Fitting a minibinder to an HxlR family regulator

How do you hold on to a surface where positive charges, small polar groups and greasy side chains sit side by side? Any polar group you cover loses its water and needs something in return. That was the problem posed by our target, an HxlR family transcriptional regulator from Bacillota.

The target sequence: MCLTLREEIKTKLKNKNFHCEKELTLSIISGKWKVVILWHLGVEGPHRFSDLQRLFENISHKTLSNQLKELIEDGIISRKVYPETPPKVEYSMTDLGYTLLPIIELMFTWGKKRITQLKQEKLI

The starting minibinder, 71 residues long: SLDELEAAVREKYEAKDDANVKKLEAVDNSGLSEKEKRKKKEDIWDQFGELHVEEEAQLDIIKELREIAAQ

Here is the predicted structure of the unmutated complex.
Amino acid sequence: MCLTLREEIKTKLKNKNFHCEKELTLSIISGKWKVVILWHLGVEGPHRFSDLQRLFENISHKTLSNQLKELIEDGIISRKVYPETPPKVEYSMTDLGYTLLPIIELMFTWGKKRITQLKQEKLI
Amino acid sequence: SLDELEAAVREKYEAKDDANVKKLEAVDNSGLSEKEKRKKKEDIWDQFGELHVEEEAQLDIIKELREIAAQ
């Protein structure tokens, strides 16, 4: 199993019949924020906290921090601290995180095609 | 105790987070141009990242101490 993984997910795997791998994947990437964060880190490279905040006009700092913490604990992204004054903190995809990028790209592509179809069918 | 130490760390960084939220509000309420506001807020938002790194480092030390104590 993954070398780093949130304890709540580890517990579900140990105590639950995680009957299909789909539940594991959803547990790691689910939510409104994580897929967008991962797409930008994968496509555009490392980001600072302020860069990530700008992606989501009204996200609270606590929400963003928690999302990043969960992605770090699950081994999907990493945090790098450069010893400057003040310290520079960047977030980036791990090797494991990059394996999710093709999946995320397919989700985005599917959504874009569907929007196009809806406009054609509904004159919107 | 380790519980008290953890609570003290969380309380300290919650206060620092709250101070940064007030800095953001002050920038929003200022007479600065939108360009100047954006630049100042960028710096303040990056400070949240710095604070979270500091807090997590201290909480990680406490986690290691708990693991030692549990042996």
């Amino acid at each position: 199993m993954c070398l780093t993984l949130r304890e709540e997910i580890k517990t579900k795997l140990k105590n639950k019949n995680f009957h299909c791998e789909k539940e594991l994947t959803l547990s790691i990437i689910s939510g409104k924020w994580k897929v967008v964060i991962l797409w930008h880190l994968g496509v555009e490279g490392p980001h600072r906290f302020s860069d990530l905040q700008r992606l989501f006009e009204n996200i609270s700092h606590k929400t963003l921090s928690n999302q990043l913490k969960e992605l770090i604990e699950d081994g999907i992204i990493s945090r790098k601290v450069y010893p400057e004054t003040p310290p520079k903190v960047e977030y980036s995809m791990t090797d494991l995180g990059y394996t999710l990028l093709p999946i995320i790209e397919l989700m985005f592509t599917w959504g874009k095609k569907r929007i196009t179809q809806l406009k054609q069918e509904k004159l919107i | 105790s380790l519980d008290e130490l953890e609570a003290a760390v969380r309380e300290k960084y919650e206060a620092k987070d709250d101070a940064n939220v007030k800095k953001l509000e002050a920038v929003d309420n200022s007479g600065l141009s939108e360009k100047e506001k954006r630049k100042k807020k960028e710096d303040i938002w990056d400070q949240f990242g710095e604070l979270h790194v500091e807090e997590e480092a201290q909480l990680d030390i406490i986690k290691e101490l708990r693991e030692i104590a549990a042996q």

All structures and outcomes here came from computational prediction rather than measurement, and real binding may differ. In each round, a script made one or two swaps in the best binder so far, which I'll call the template.

1. Phe48Gln, in the binder's second helix, probably left it binding less tightly, according to the prediction. The phenylalanine had rested against target Phe49 and His61, and with glutamine no reliable bound arrangement emerged. I would infer that a polar amide was a poor substitute among those rings.

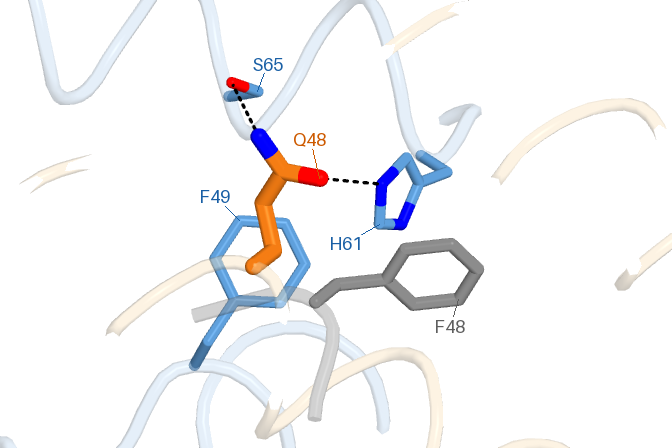
Phe48Gln near target Phe49, His61 and Ser65, with the old side chain gray, the new one orange and target residues blue. In every panel, a dashed line is a polar contact in that particular model; the description keeps to bonds found in a majority of the models.

2. Introduce Glu56Asn, further along that helix, and what you got was a predicted decline in binding. Glutamate had only grazed target Lys69 and Arg79, yet the variant could not be placed with confidence. Perhaps the negative charge mattered even without close contact.

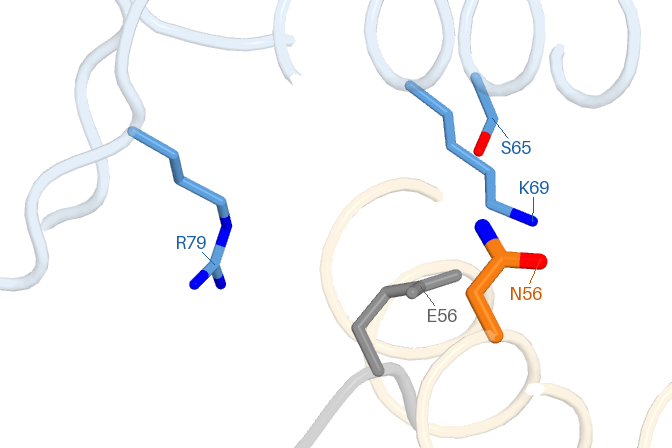
Glu56Asn, with target Ser65, Lys69 and Arg79.

3. For the Glu50Val variant, modelled binding improved greatly. Glutamate had brushed target Arg48, Pro86, Pro87 and Val89. Valine settled against Pro87, while binder Glu42 gained a salt bridge to target Arg48. This largely nonpolar patch seemed to prefer hydrocarbon to a charge, and the variant became the template.

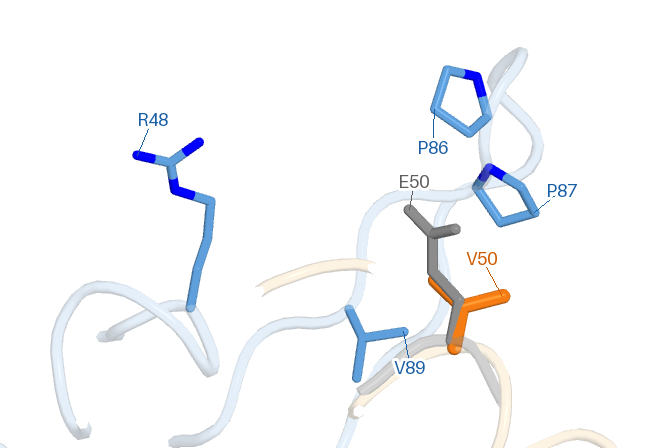
Glu50Val beside target Arg48, Pro86, Pro87 and Val89.

4. Here's what Glu42Asp and Glu56Asp did together: they raised predicted affinity. Both acids became one carbon shorter. Position 42 kept its salt bridge to target Arg54 but left Arg48 for Ser50, and position 56 stayed paired with target Arg79. Shorter chains may have lost less freedom on binding, though neither swap was tested alone. Both were carried forward.

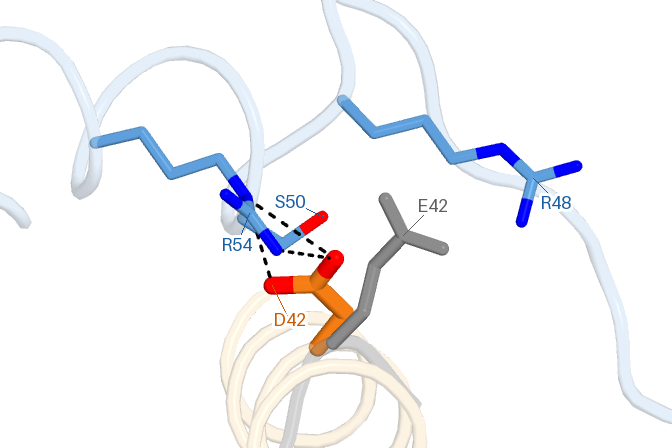
Glu42Asp, with target Arg48, Ser50 and Arg54.

5. Trp45Tyr with Phe48Met left a much weaker binder in the prediction. Tyrosine kept tryptophan's contacts with target Phe49, Ser50, Gln53 and His61 but lost Ser60, while methionine held target His61 and lost Phe49. Thinner aromatic packing may have outweighed the polar contacts gained elsewhere, and the template stayed.

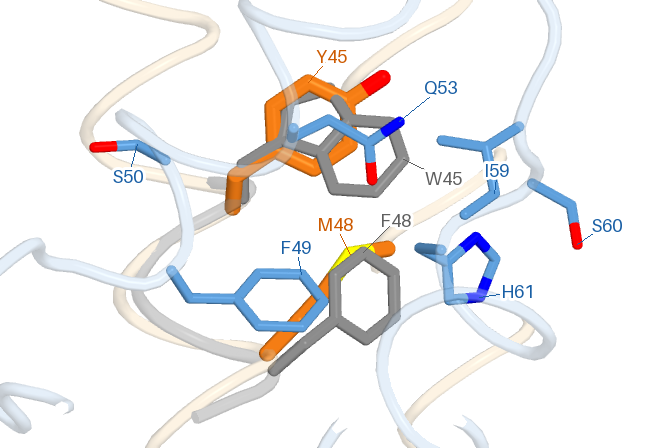
Trp45Tyr and Phe48Met among target Phe49, Ser50, Gln53, Ser60 and His61.

6. Asp56His probably loosened the binder's modelled hold on the target. Histidine leaned on target Lys69, but aspartate's salt bridge to Arg79 was gone. Like the earlier asparagine, it suggested that this basic corner favored an acid.

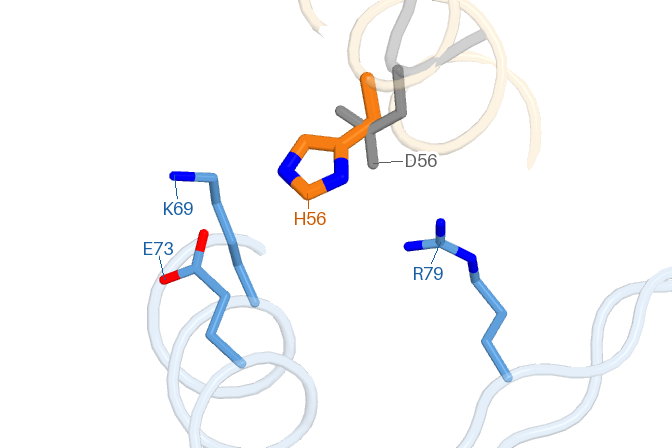
Asp56His near target Lys69, Glu73 and Arg79.

7. With Val50Ile, what you got was no real shift in computed binding. In this template valine only skimmed target Pro87 and Val89, whereas isoleucine sat against Pro87. Either branched hydrocarbon apparently served, and valine remained.

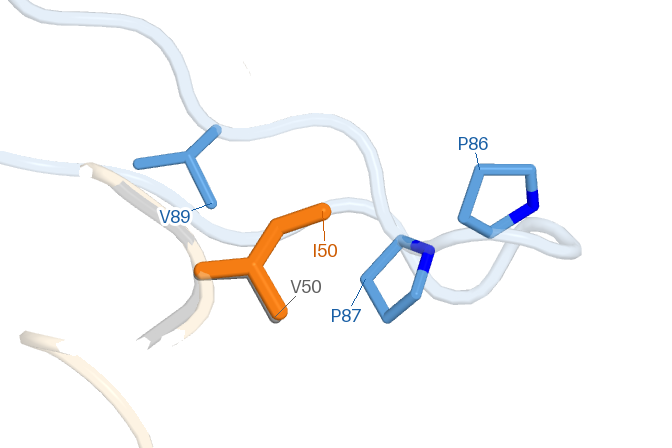
Val50Ile beside target Pro86, Pro87 and Val89.

8. For the Asp46Val variant, predicted binding deteriorated sharply. Aspartate had formed a salt bridge with target Arg48 and hydrogen bonds to both the side chain and backbone of Ser50. Valine's side chain could offer none of these, which may be why no dependable complex appeared.

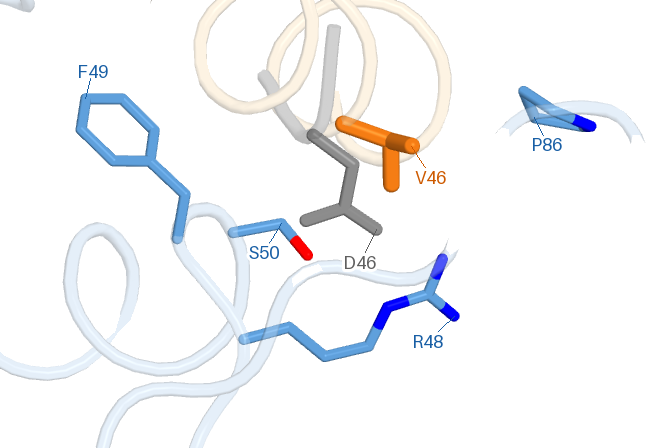
Asp46Val, with target Arg48, Phe49, Ser50 and Pro86.

9. What did Asp42Ser and Trp45Asn do? They lowered expected affinity a great deal. Serine replaced the salt bridge to target Arg54 with hydrogen bonds to Ser50 and Arg54, and asparagine retained only target Ser50 from tryptophan's broad footprint. Charge and packing went together, so either loss could have been responsible.

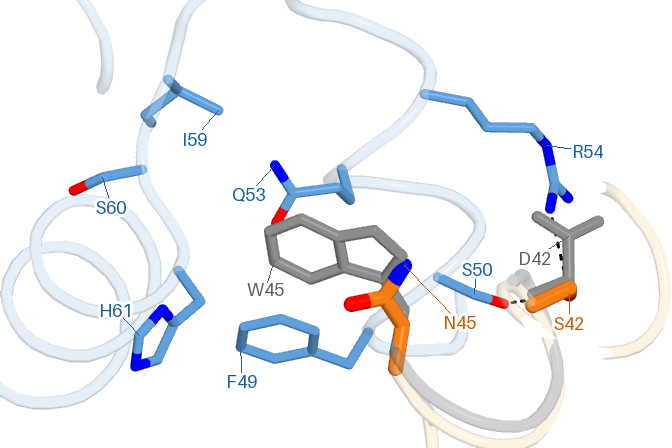
Asp42Ser and Trp45Asn among target Phe49, Ser50, Gln53, Arg54 and His61.

10. Val53Asp made for a weaker predicted binder. Valine had nestled against Arg79, Val81 and Val89 on the target's strands. Aspartate gained a salt bridge to Arg79 but let go of Val89. Plausibly, the new ion pair did not repay the cost of stripping water from an acid.

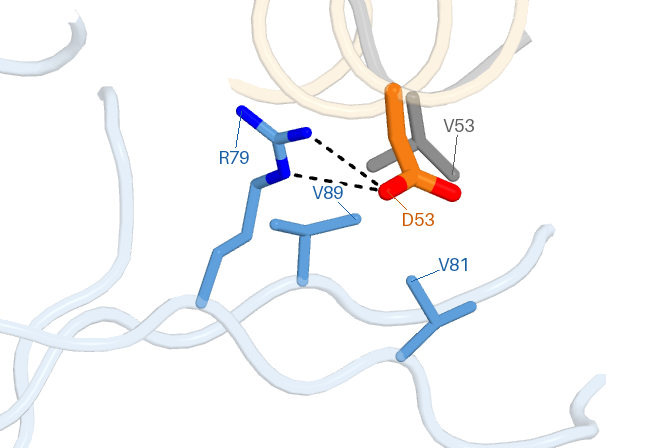
Val53Asp, with target Arg79, Val81 and Val89.

11. Gly49Arg probably left the binder holding on far less tightly, as modelled. Glycine had lain just within reach of target Phe49, Val89 and Tyr91, and the arginine variant found no convincing fit. My reading is that the second helix passed too close here to accommodate a long, charged side chain.

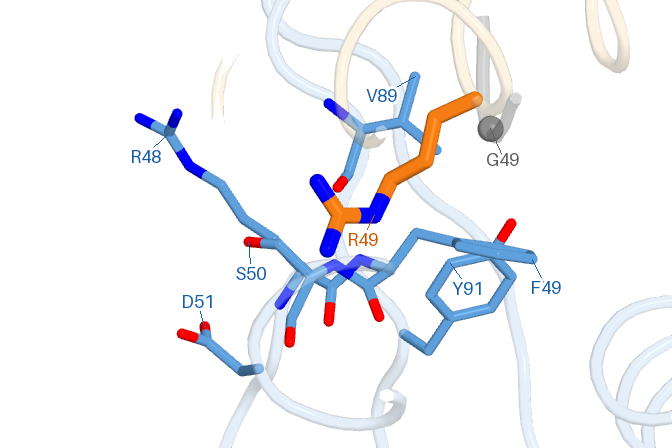
Gly49Arg laid onto the template's pose, with target Phe49, Val89 and Tyr91.

12. Introducing Arg38Trp and Asp46Ser brought a steep decline in predicted binding. Arg38 had sat near the like charge of target Arg54, while Asp46 had engaged target Arg48 and Ser50. The variant's placement was too uncertain to read. Losing the aspartate fitted round 8, though tryptophan may have contributed.

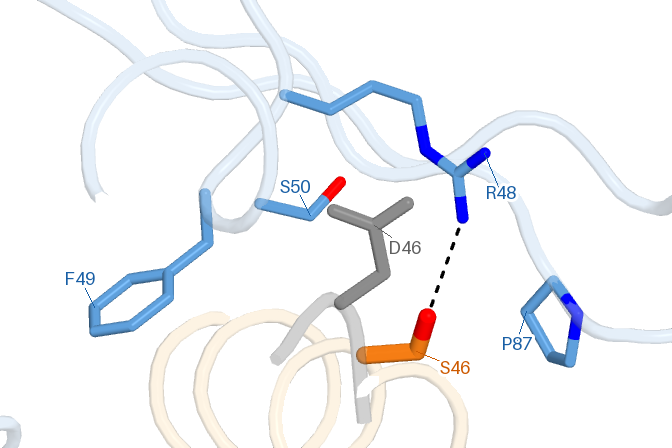
Asp46Ser near target Arg48, Phe49, Ser50 and Pro87.

13. For the variant with Val21Ile and Trp45Tyr, computed binding deteriorated. On the first helix, isoleucine firmed up valine's faint contact with target His61, while tyrosine lost tryptophan's contacts with Ser60 and His61. Binder Arg10 also came near target Lys69, a like charge. The contacts did not single out a cause.

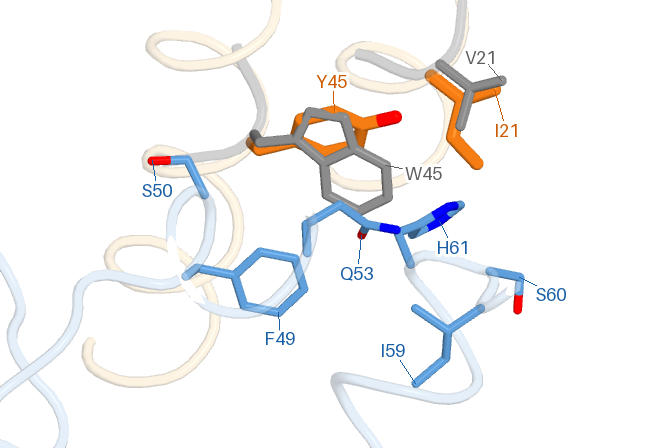
Val21Ile and Trp45Tyr, with target Phe49, Ser50, Gln53, Ser60 and His61.

14. Here's what Arg38Glu and Trp45Tyr did: they kept predicted affinity about the same. Glutamate turned a like-charge encounter with target Arg54 into a salt bridge, and tyrosine again lost Ser60 and His61, although binder Asp17 now hydrogen-bonded to that histidine. Gains and losses may have cancelled, and neither swap was kept.

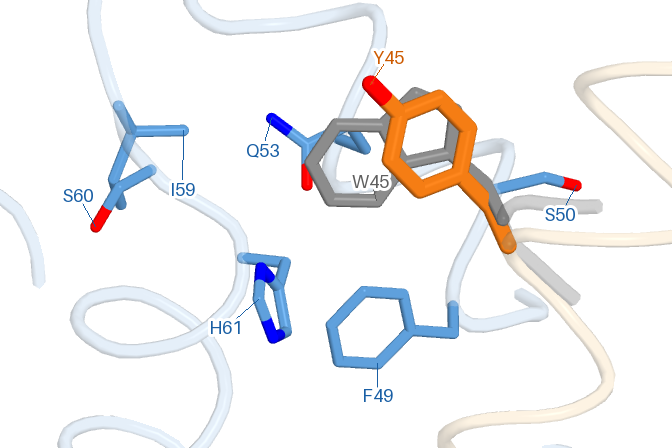
Trp45Tyr among target Phe49, Ser50, Gln53, Ser60 and His61.

15. Val21Thr with Asp42Trp left a far weaker binder in the calculation. Threonine gained a hydrogen bond to target His61. The new tryptophan lay against target Ser50 and Arg54 without aspartate's salt bridge, and binder Trp45 slipped off target Ser60. Losing the acid was a plausible cause, as in round 9, but again it was not isolated.

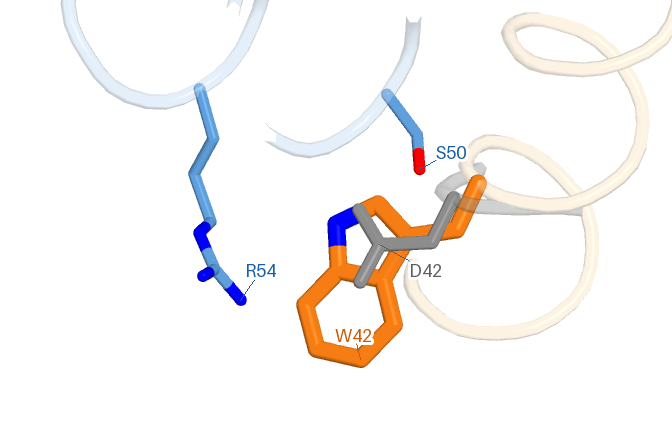
Asp42Trp beside target Ser50 and Arg54.

16. Ala7Lys with Trp45Tyr probably left modelled binding about as tight as before. Neither residue at position 7 touched the target steadily. Tyrosine gave up target Ser60 and His61, and binder Asp17 again hydrogen-bonded to the latter. So tyrosine seemed tolerable even without Glu38, though the template did not change.

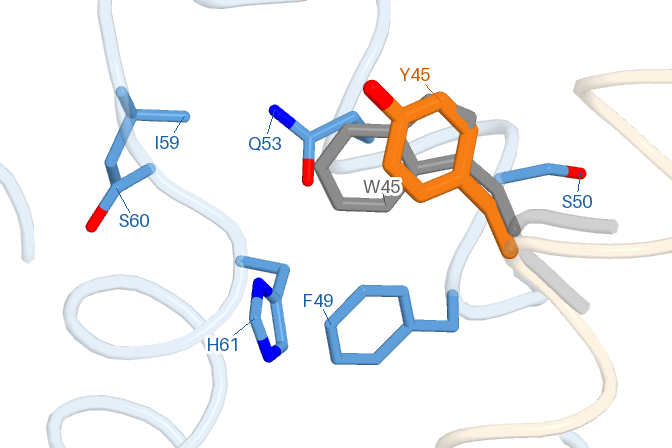
Trp45Tyr, with target Phe49, Ser50, Gln53, Ser60 and His61.

17. Put in His52Met, and what you got was an improvement in predicted binding. Histidine had touched target Phe49 and Ser65, hydrogen-bonding to the serine. Methionine gave up that bond and lay against Ser65 and Tyr91. A flexible, nonpolar chain perhaps fitted this spot better, and the swap joined the template.

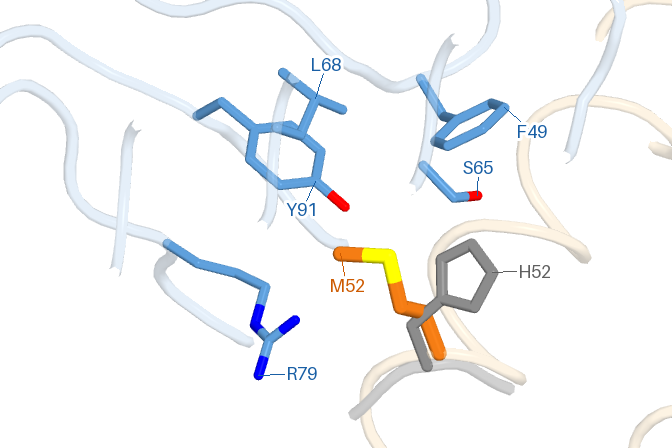
His52Met among target Phe49, Ser65, Leu68, Arg79 and Tyr91.

18. For the variant with Trp45Thr and Met52Glu, expected binding persisted roughly unchanged. Threonine kept only target Phe49 and Ser50, and glutamate kept Ser65 but lost Tyr91. Binder Glu14 gained a salt bridge to target Lys62, and binder Asp17 a hydrogen bond to target His61. These may have compensated, but the contacts did not fully explain the tolerance. The template stood.

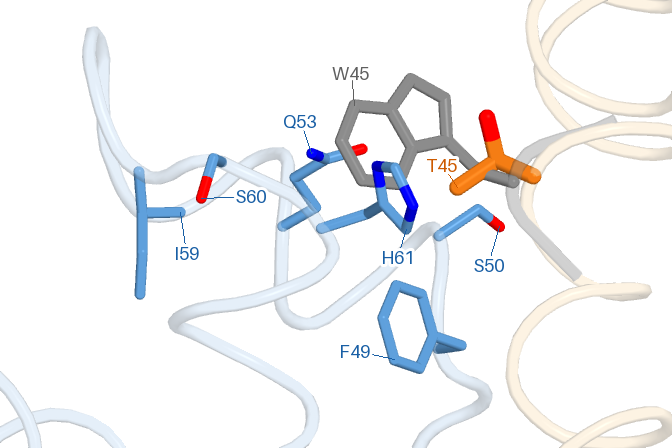
Trp45Thr near target Phe49, Ser50, Gln53, Ser60 and His61.

The best design overall came from round 17. It carried Glu42Asp, Glu50Val, His52Met and Glu56Asp, and was predicted to bind far better than the start, with a confidently modelled interface.

Its sequence: SLDELEAAVREKYEAKDDANVKKLEAVDNSGLSEKEKRKKKDDIWDQFGVLMVEEDAQLDIIKELREIAAQ

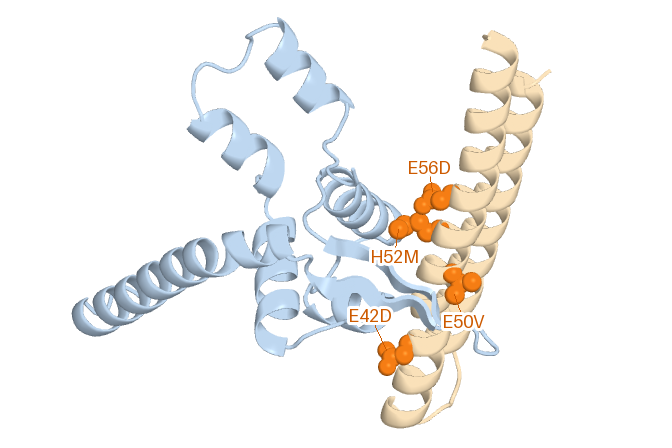
The whole final complex, with the target pale blue, the binder pale orange and side chains that differ from the start as orange spheres.

So what did this target want? The predictions favored an interface carried by the binder's second helix, with acids facing the target's positive charges: Asp42 at Arg54, Asp46 at Arg48 and neighboring Ser50, and Asp56 at Lys69 and Arg79.

Among those acids, they favored nonpolar side chains: Phe48 against target Phe49 and His61, valine or isoleucine at 50 against target Pro87, Met52 toward target Tyr91, and Val53 on the target's strands. Binder Trp45 covered a broad patch, although tyrosine or threonine was tolerated in some pairings.

They argued against removing those acids, putting an acid at binder position 50 or 53, making 48 polar, or replacing Gly49 with something as large and charged as arginine.